Biochemist: The target is ubiquitin-like protein 4A from Eucestoda: MEITVKPLGLPAKYIKVSELTTISELLPRVATEYAVDCDTITLLFKGTPLSDKAKTLQEFSIKHGDRVTVVVKPRHQTPVDFETVLNSYLLKNYDRSAAQAIASKFMQLLIKKLDSLSLDDIDRLAVVLSQQSS

The starting antibody Fv, numbered sequentially along each chain, is: VH: QVQLKESGPGLVAPSQSLSITCTVSGFSISNYIINWVRQPPEKGLEWLGMIVRDIATLYNSALKSRLSITKDNSKSQVFLKMNSLQTDDTARYYCAMNRDDEAIDYWGQGTLVTVSA VL: NIMMTQSPSSLAVSAGEKVTMSCKSSQSLSPGRPGDEEIAWYQQKPGQSPKLLIYWVSKRASGVPDRFTGSGSGTDFTLTINSVQTEDLAVYYCHQDYEGQTFGGGTKLEIK

The two are predicted to dock like this:
């Protein structure tokens, strides 16, 4: 049988499954379709989380042509969004107008610098950054 | 049955922050998606973001740096905070709910926020 | 970002007439099958909040009269009111939920 998977904010796709497919088997297939980590997704059916991962689609009454909603959490589920963290830091020392101006200019300069990097430059930077923080 | 009611400040000065409360009755907000949508006077609708049960919060990418959506399940309240207001943020602000992860089905009456010096 | 363009911006018709209004997206909204697009239509009467009419291109929301029909695929979507009633005076907005969420600019319907 076939179901529709629809991530909030991303395009839907169709996935061929069996009614005996378990949620634990469905999760990595959905994660692969959208190139996200399996632990960042939550599946919903008719508003209800598919929480029991050992259950089959049949046990959740999911049939051919049904829609399963996918909620993809931000890449670290924490406020690790660099811009959010930067704004929070700046607000400790600056008023909101100054903090916004500083953060906006910093992001513009950062994006401009990243746009100037080659793929080789990006690879070297990733190695350096992965070695920091211990 | 389902009722959403926005409560906001009415008038706000530029560069200040906006805080609006959406009070939901008839349903537990922990089980639903709550959206924020705004409508400037005499203009169309703009989606701001949503809080998805207790799982995630999603934002309009153009406004993400200025927005925060949070909630208090025990009070059945959803909160919109928007920083660094300008006069073009003047709008009627709605909270609205999806029931079954489909389209937005239920809208509050909206609250007008005027940003003026 | 996906832009939604509605036309006409306004129109006036007599009660009982058929009305068709257009919504066009800046890119295809097809998930791979015509009719499965994440398109909704909303009605906003004067002084009121928006009300859902149609979702998933053509599915009527509960309590919506069958004179309202939705159709289209890809980039082109249509709301049709087969026999306009005086209570249909409103602005009509299309909405996409394919990637992000975007409303169209609206079509204002007046009754002569």
């Amino acid at each position: 049988m076939e179901i529709t998977v629809k991530p909030l904010g991303l395009p839907a796709k169709y996935i061929k499954v069996s009614e005996l497919t378990t949620i634990s088997e469905l999760l990595p297939r959905v994660a692969t379709e959208y190139a996200v980590d399996c632990d960042t997704i939550t599946l919903l059916f008719k508003g209800t989380p598919l929480s029991d991962k050992a259950k089959t689609l049949q046990e959740f009454s999911i049939k051919h042509g049904d829609r399963v909603t996918v909620v993809v959490k931000p890449r670290h589920q924490t406020p690790v969004d660099f811009e959010t963290v930067l704004n929070s830091y700046l607000l400790k020392n600056y008023d909101r107008s100054a903090a916004q101006a500083i953060a906006s200019k910093f992001m513009q300069l950062l994006i401009k610098k990243l746009d100037s990097l080659s793929l080789d430059d990006i690879d070297r930077l990733a190695v350096v950054l992965s070695q920091q923080s211990s | 049955q389902v009722q959403l009611k926005e409560s906001g400040p009415g008038l706000v000065a530029p560069s200040q922050s906006l805080s609006i409360t959406c009070t939901v009755s008839g349903f537990s907000i922990s089980n639903y998606i709550i959206n924020w949508v705004r409508q400037p006077p005499e203009k169309g609708l703009e989606w701001l973001g949503m809080i998805v049960r207790d799982i995630a919060t999603l934002y309009n990418s153009a406004l993400k740096s200025r927005l925060s959506i949070t909630k208090d399940n025990s009070k059945s309240q959803v909160f919109l905070k928007m920083n660094s207001l300008q006069t073009d943020d003047t709008a009627r602000y709605y909270c609205a709910m999806n029931r079954d992860d489909e389209a937005i089905d239920y809208w509050g009456q909206g609250t007008l926020v005027t940003v003026s010096a | 970002n996906i832009m939604m363009t509605q036309s006409p911006s306004s129109l006036a018709v007599s009660a009982g007439e058929k009305v068709t209004m257009s919504c066009k997206s800046s890119q295809s909204l097809s998930p791979g099958r015509p009719g499965d697009e994440e398109i909704a239509w909303y009605q906003q009467k004067p002084g009121q909040s928006p009300k859902l009419l149609i979702y998933w291109v053509s599915k009527r929301a509960s309590g919506v009269p069958d004179r309202f029909t939705g159709s289209g695929s890809g980039t082109d979507f249509t709301l049709t009111i087969n026999s306009v009633q005086t209570e249909d005076l409103a602005v009509y907005y299309c909405h996409q939920d394919y990637e992000g969420q975007t409303f169209g600019g609206g079509t204002k319907l007046e009754i002569k």

Structural biologist: All structures and binding effects here are model predictions, and experiments might show otherwise.

Biochemist: True or false: against the starting design, our reference, L:Asp97Gln changes predicted binding very little.

Structural biologist: True, so the reference stays. This CDR-L3 position hydrogen-bonds to target Lys6 through its backbone, which glutamine does equally well. Antibody residues carry H: or L:, and unprefixed ones are the target's.

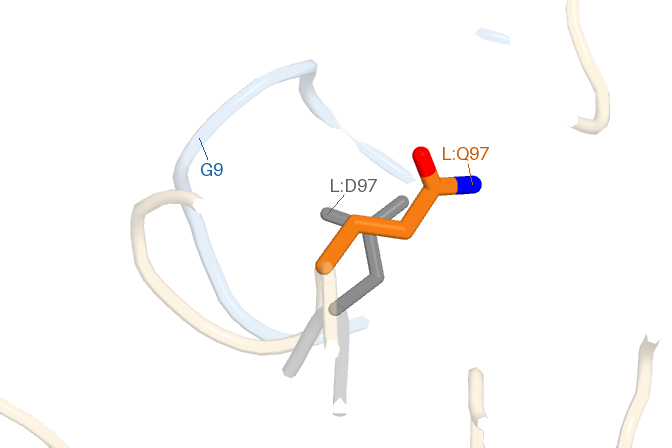
L:Asp97Gln near Gly9, with the old side chain gray, the new one orange and the target blue. Each close-up shows one of several predicted models, with close polar atoms joined by dashes; the description keeps to bonds found in a majority of the models.

Biochemist: Does H:Ile55Gly/L:Arg33Thr impair predicted binding?

Structural biologist: Yes, severely. H:Ile55 in CDR-H2 rests against Thr42, Val71 and Lys73, while L:Arg33 in CDR-L1 pairs with Glu2 and touches Tyr14. The variant cannot be placed reliably, and either loss could be responsible.

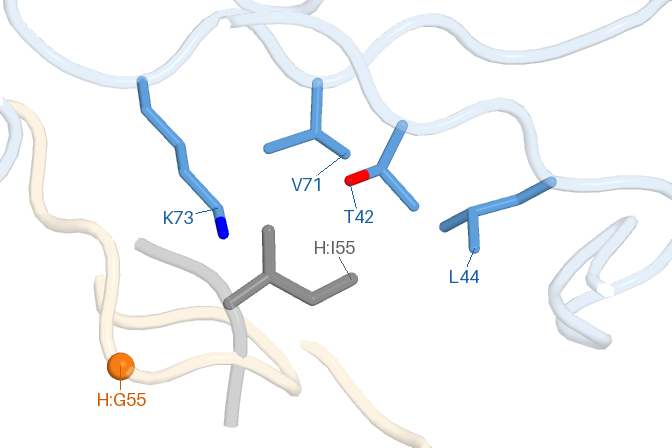
H:Ile55Gly, overlaid on the earlier pose, with Thr42, Val71 and Lys73.

Biochemist: Does H:Arg53Tyr/H:Asp100Asn weaken or strengthen modelled binding?

Structural biologist: It weakens it. H:Arg53 lies against Leu44 and Pro49 and hydrogen-bonds to the Gly47 backbone; tyrosine keeps only Leu44. H:Asp100 in CDR-H3 grazes Lys46 and Gly47, while asparagine makes no lasting contact. Neither edit is isolated here.

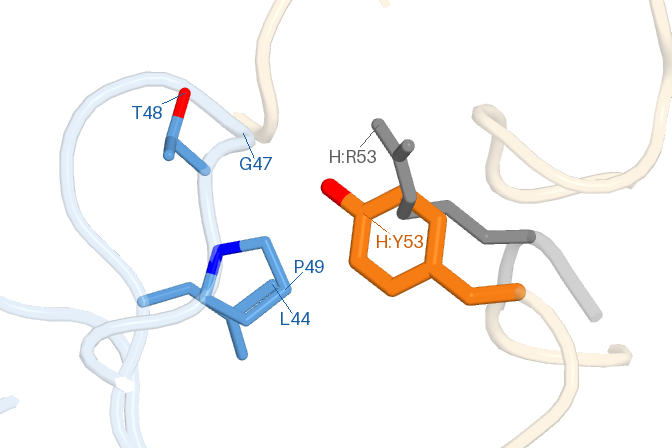
H:Arg53Tyr beside Leu44, Gly47 and Pro49.

Biochemist: Would H:Ala103Leu/L:Glu38Asp be expected to bind any differently?

Structural biologist: Yes, more strongly, and it becomes the reference. Neither residue at H:103 steadily touches the target. The shorter L:Asp38 keeps the Arg67 salt bridge but leaves Lys6. Meanwhile H:Glu102 also pairs with Arg67, and H:Asp101 reaches Leu44. CDR-H3 may sit better, though the credit belongs to the pair.

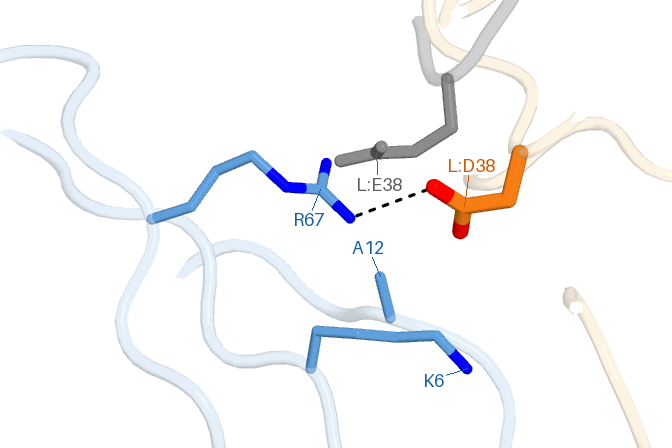
L:Glu38Asp with Lys6, Ala12 and Arg67.

Biochemist: Judge the H:Ile55Glu/H:Asp101Ser variant: does predicted binding drop?

Structural biologist: Yes, sharply. Glutamate gives up isoleucine's contacts with Thr42 and Val71, plausibly because charge suits that largely nonpolar patch poorly. Serine keeps Thr69 but loses Leu44 and the Gly47 hydrogen bond. H:Val52 and H:Arg53 lose contacts too, and new light-chain salt bridges to Lys6 don't compensate.

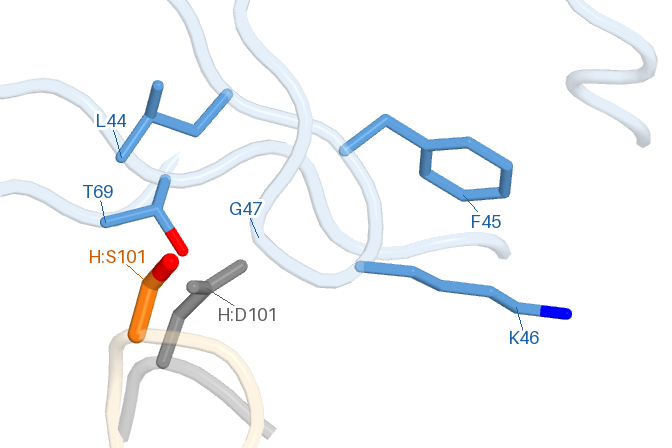
H:Asp101Ser with Leu44, Gly47 and Thr69.

Biochemist: True or false: H:Val52Leu barely changes computed binding.

Structural biologist: False; it deteriorates. Leucine still meets Leu8 and Val71, but the antibody shifts, pulling H:Arg53 off Pro49 and H:Leu58 off Leu8. I infer that the space fits valine better than a longer side chain.

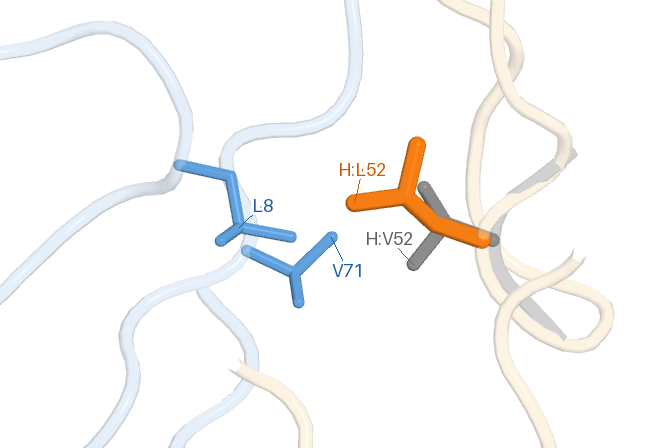
H:Val52Leu with Leu8 and Val71, the old binder overlaid on the new pose.

Biochemist: Does L:Asp38Trp impair modelled binding?

Structural biologist: No, it remains about level, and the reference stands. The pose moves, and both L:38 and H:Glu102 lose their salt bridges to Arg67. Tryptophan instead spreads over Thr4, Lys6, Ala12 and Arg67, so broad packing apparently substitutes for charge pairing.

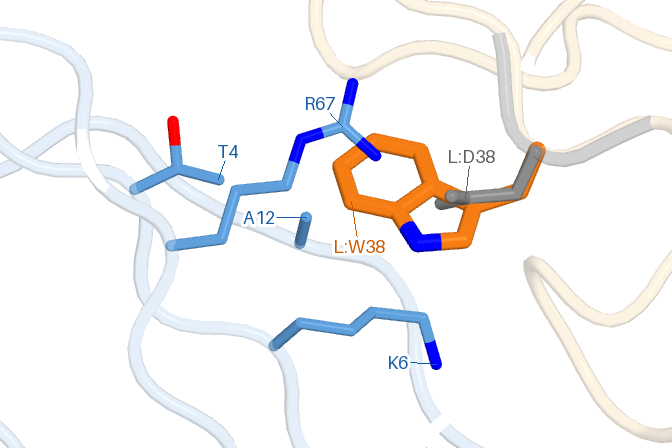
L:Asp38Trp with Thr4, Lys6, Ala12 and Arg67, the old binder overlaid on the new pose.

Biochemist: Does H:Ala56Leu weaken or strengthen predicted binding?

Structural biologist: Neither, so it isn't kept. Alanine skims Val71, and leucine merely brushes Val71, Val72 and Pro74, while H:Met50 loses Leu8. The added bulk probably buries too little to matter.

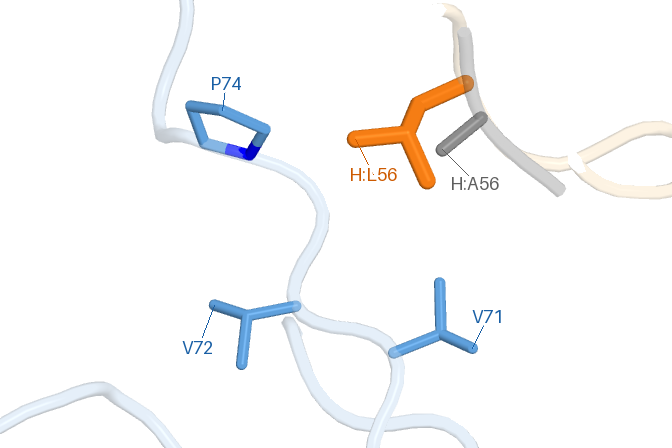
H:Ala56Leu near Val71, Val72 and Pro74.

Biochemist: Would L:Tyr98Met/L:Gly100Arg change the expected binding?

Structural biologist: Essentially no, and the reference holds. Methionine covers Pro11 as tyrosine does, but the backbone hydrogen bond to Lys6 goes. So does the one between the L:Gly100 and Gly9 backbones. H:Ile55 gains Lys73, yet the contacts don't really explain the tolerance.

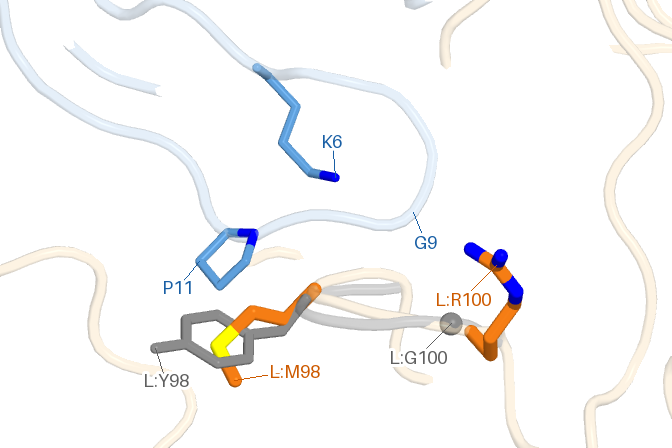
L:Tyr98Met/L:Gly100Arg with Lys6, Gly9 and Pro11.

Biochemist: Judge L:Glu99Asn: does modelled binding drop?

Structural biologist: No, it holds steady, and the edit is set aside. Glutamate leans on Pro11, whereas asparagine only skims Gly9. In the shifted pose, H:Leu58 trades Leu8 for Pro74 and L:Asp97 pairs with Lys6, so gains may offset losses.

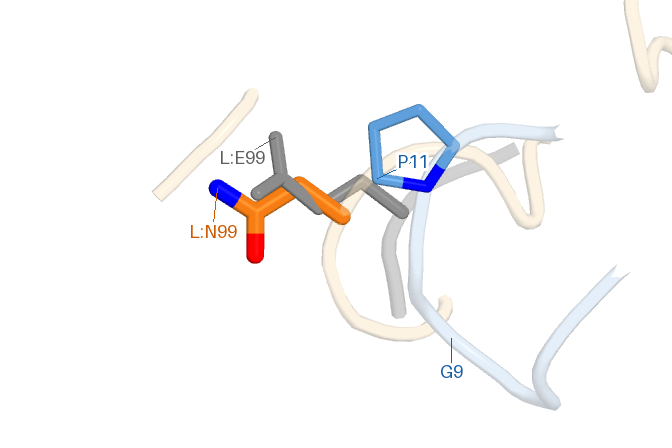
L:Glu99Asn near Gly9 and Pro11.

Biochemist: True or false: H:Arg53Tyr/L:Tyr98Phe changes predicted binding very little.

Structural biologist: True, so neither is adopted. The pose shifts, and this time H:Tyr53 lies across Leu44, Gly47 and Pro49, perhaps making up for arginine's hydrogen bond. Phenylalanine keeps Pro11, suggesting the tyrosine hydroxyl is dispensable, although the backbone bond to Lys6 goes.

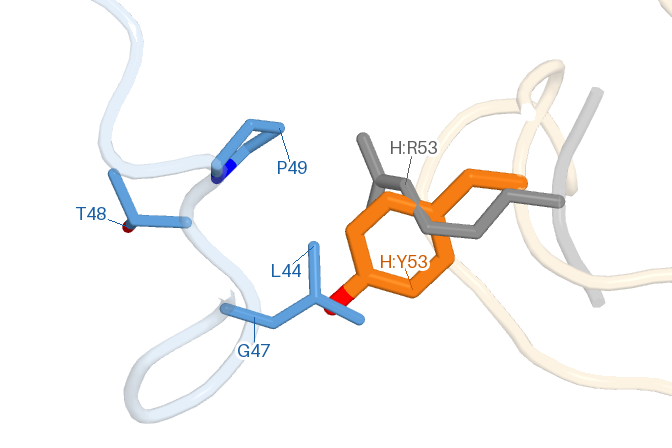
H:Arg53Tyr with Leu44, Gly47 and Pro49.

Biochemist: Does H:Asp100Asn alone impair computed binding?

Structural biologist: No, it improves it, giving a new reference. Aspartate has no stable contact, while asparagine settles against Lys46 as the pose shifts, even though H:Asp101 loses Gly47 and Thr69. A neutral amide may be easier to tuck in beside the acidic H:Asp101 and H:Glu102. Its earlier setback came with H:Arg53Tyr and a different reference, so context seems to matter.

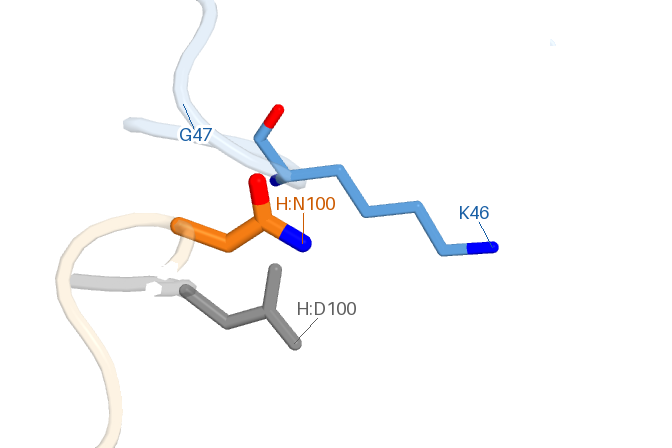
H:Asp100Asn with Lys46 and Gly47, the old binder overlaid on the new pose.

Biochemist: Does L:Tyr98Arg weaken or strengthen expected binding?

Structural biologist: It weakens it greatly. Arginine still touches Pro11, but the antibody moves, the backbone bond switches from Lys6 to Leu10, and L:Glu99 leaves Pro11. The methionine and phenylalanine variants lose the Lys6 bond harmlessly, so I suspect the positive charge near that lysine.

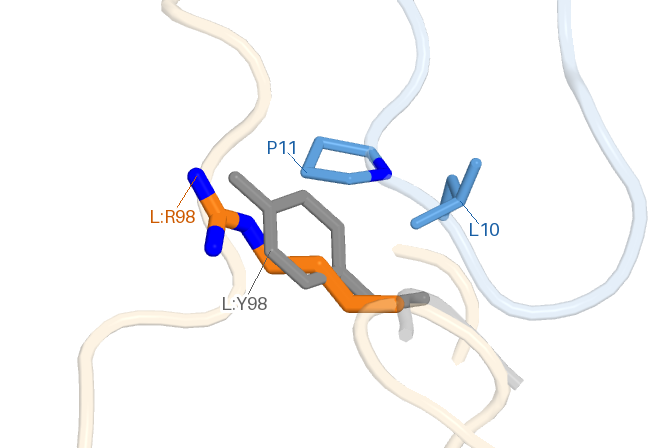
L:Tyr98Arg with Leu10 and Pro11, the old binder overlaid on the new pose.

Biochemist: Would H:Asp101Leu/L:Trp56Tyr be predicted to bind any differently?

Structural biologist: Yes, more weakly. Leucine keeps Leu44 and adds Gly47, and tyrosine in CDR-L2 stays against Arg67, adding a hydrogen bond. But the pose shifts, separating H:Asn100 from Lys46, L:Pro31 from Ala12 and L:Asp38 from Lys6. Local gains may cost fit elsewhere, through either edit.

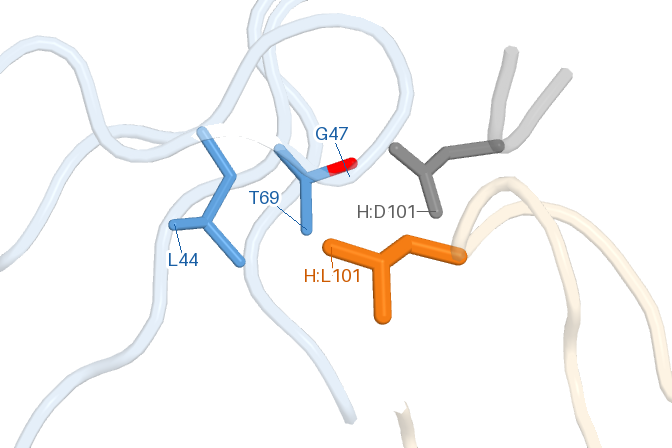
H:Asp101Leu with Leu44, Gly47 and Thr69.

Biochemist: Which design comes out best?

Structural biologist: The one carrying H:Asp100Asn/H:Ala103Leu/L:Glu38Asp, predicted to bind far better than the start: VH: QVQLKESGPGLVAPSQSLSITCTVSGFSISNYIINWVRQPPEKGLEWLGMIVRDIATLYNSALKSRLSITKDNSKSQVFLKMNSLQTDDTARYYCAMNRNDELIDYWGQGTLVTVSA VL: NIMMTQSPSSLAVSAGEKVTMSCKSSQSLSPGRPGDEDIAWYQQKPGQSPKLLIYWVSKRASGVPDRFTGSGSGTDFTLTINSVQTEDLAVYYCHQDYEGQTFGGGTKLEIK

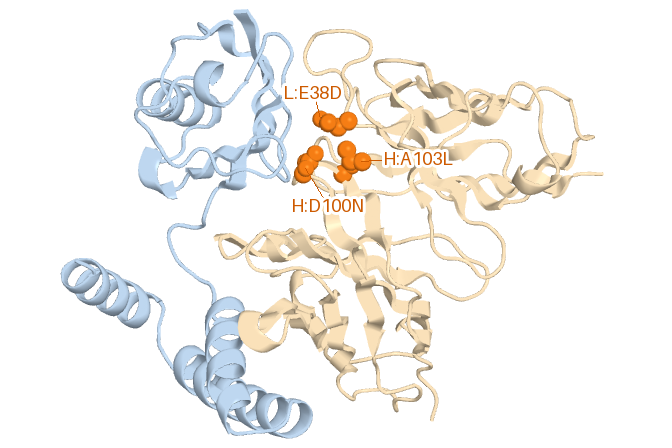
The final complex, with the target pale blue, the binder pale orange and changed side chains as orange spheres.

Biochemist: What does this target want from a binder?

Structural biologist: The predictions favor a close-fitting nonpolar surface over Leu8, Thr42 and Val71, supplied by H:Ile33, H:Met50, H:Val52 and H:Ile55. Around Leu44 and Lys46, they favor a large side chain at H:53, neutral asparagine at H:100 and keeping H:Asp101. On the light chain, L:Arg33 meets Glu2, L:Asp36 meets Tyr14, and L:Trp56 and L:Asp38 hold Arg67, though tryptophan also serves at L:38. CDR-L3 contributes backbone hydrogen bonds and needs an uncharged, largely hydrophobic L:98 over Pro11.

Avoid leucine at H:52 and arginine at L:98. Be wary of shrinking or charging H:55, or of replacing H:Asp101, although that evidence comes only from paired edits.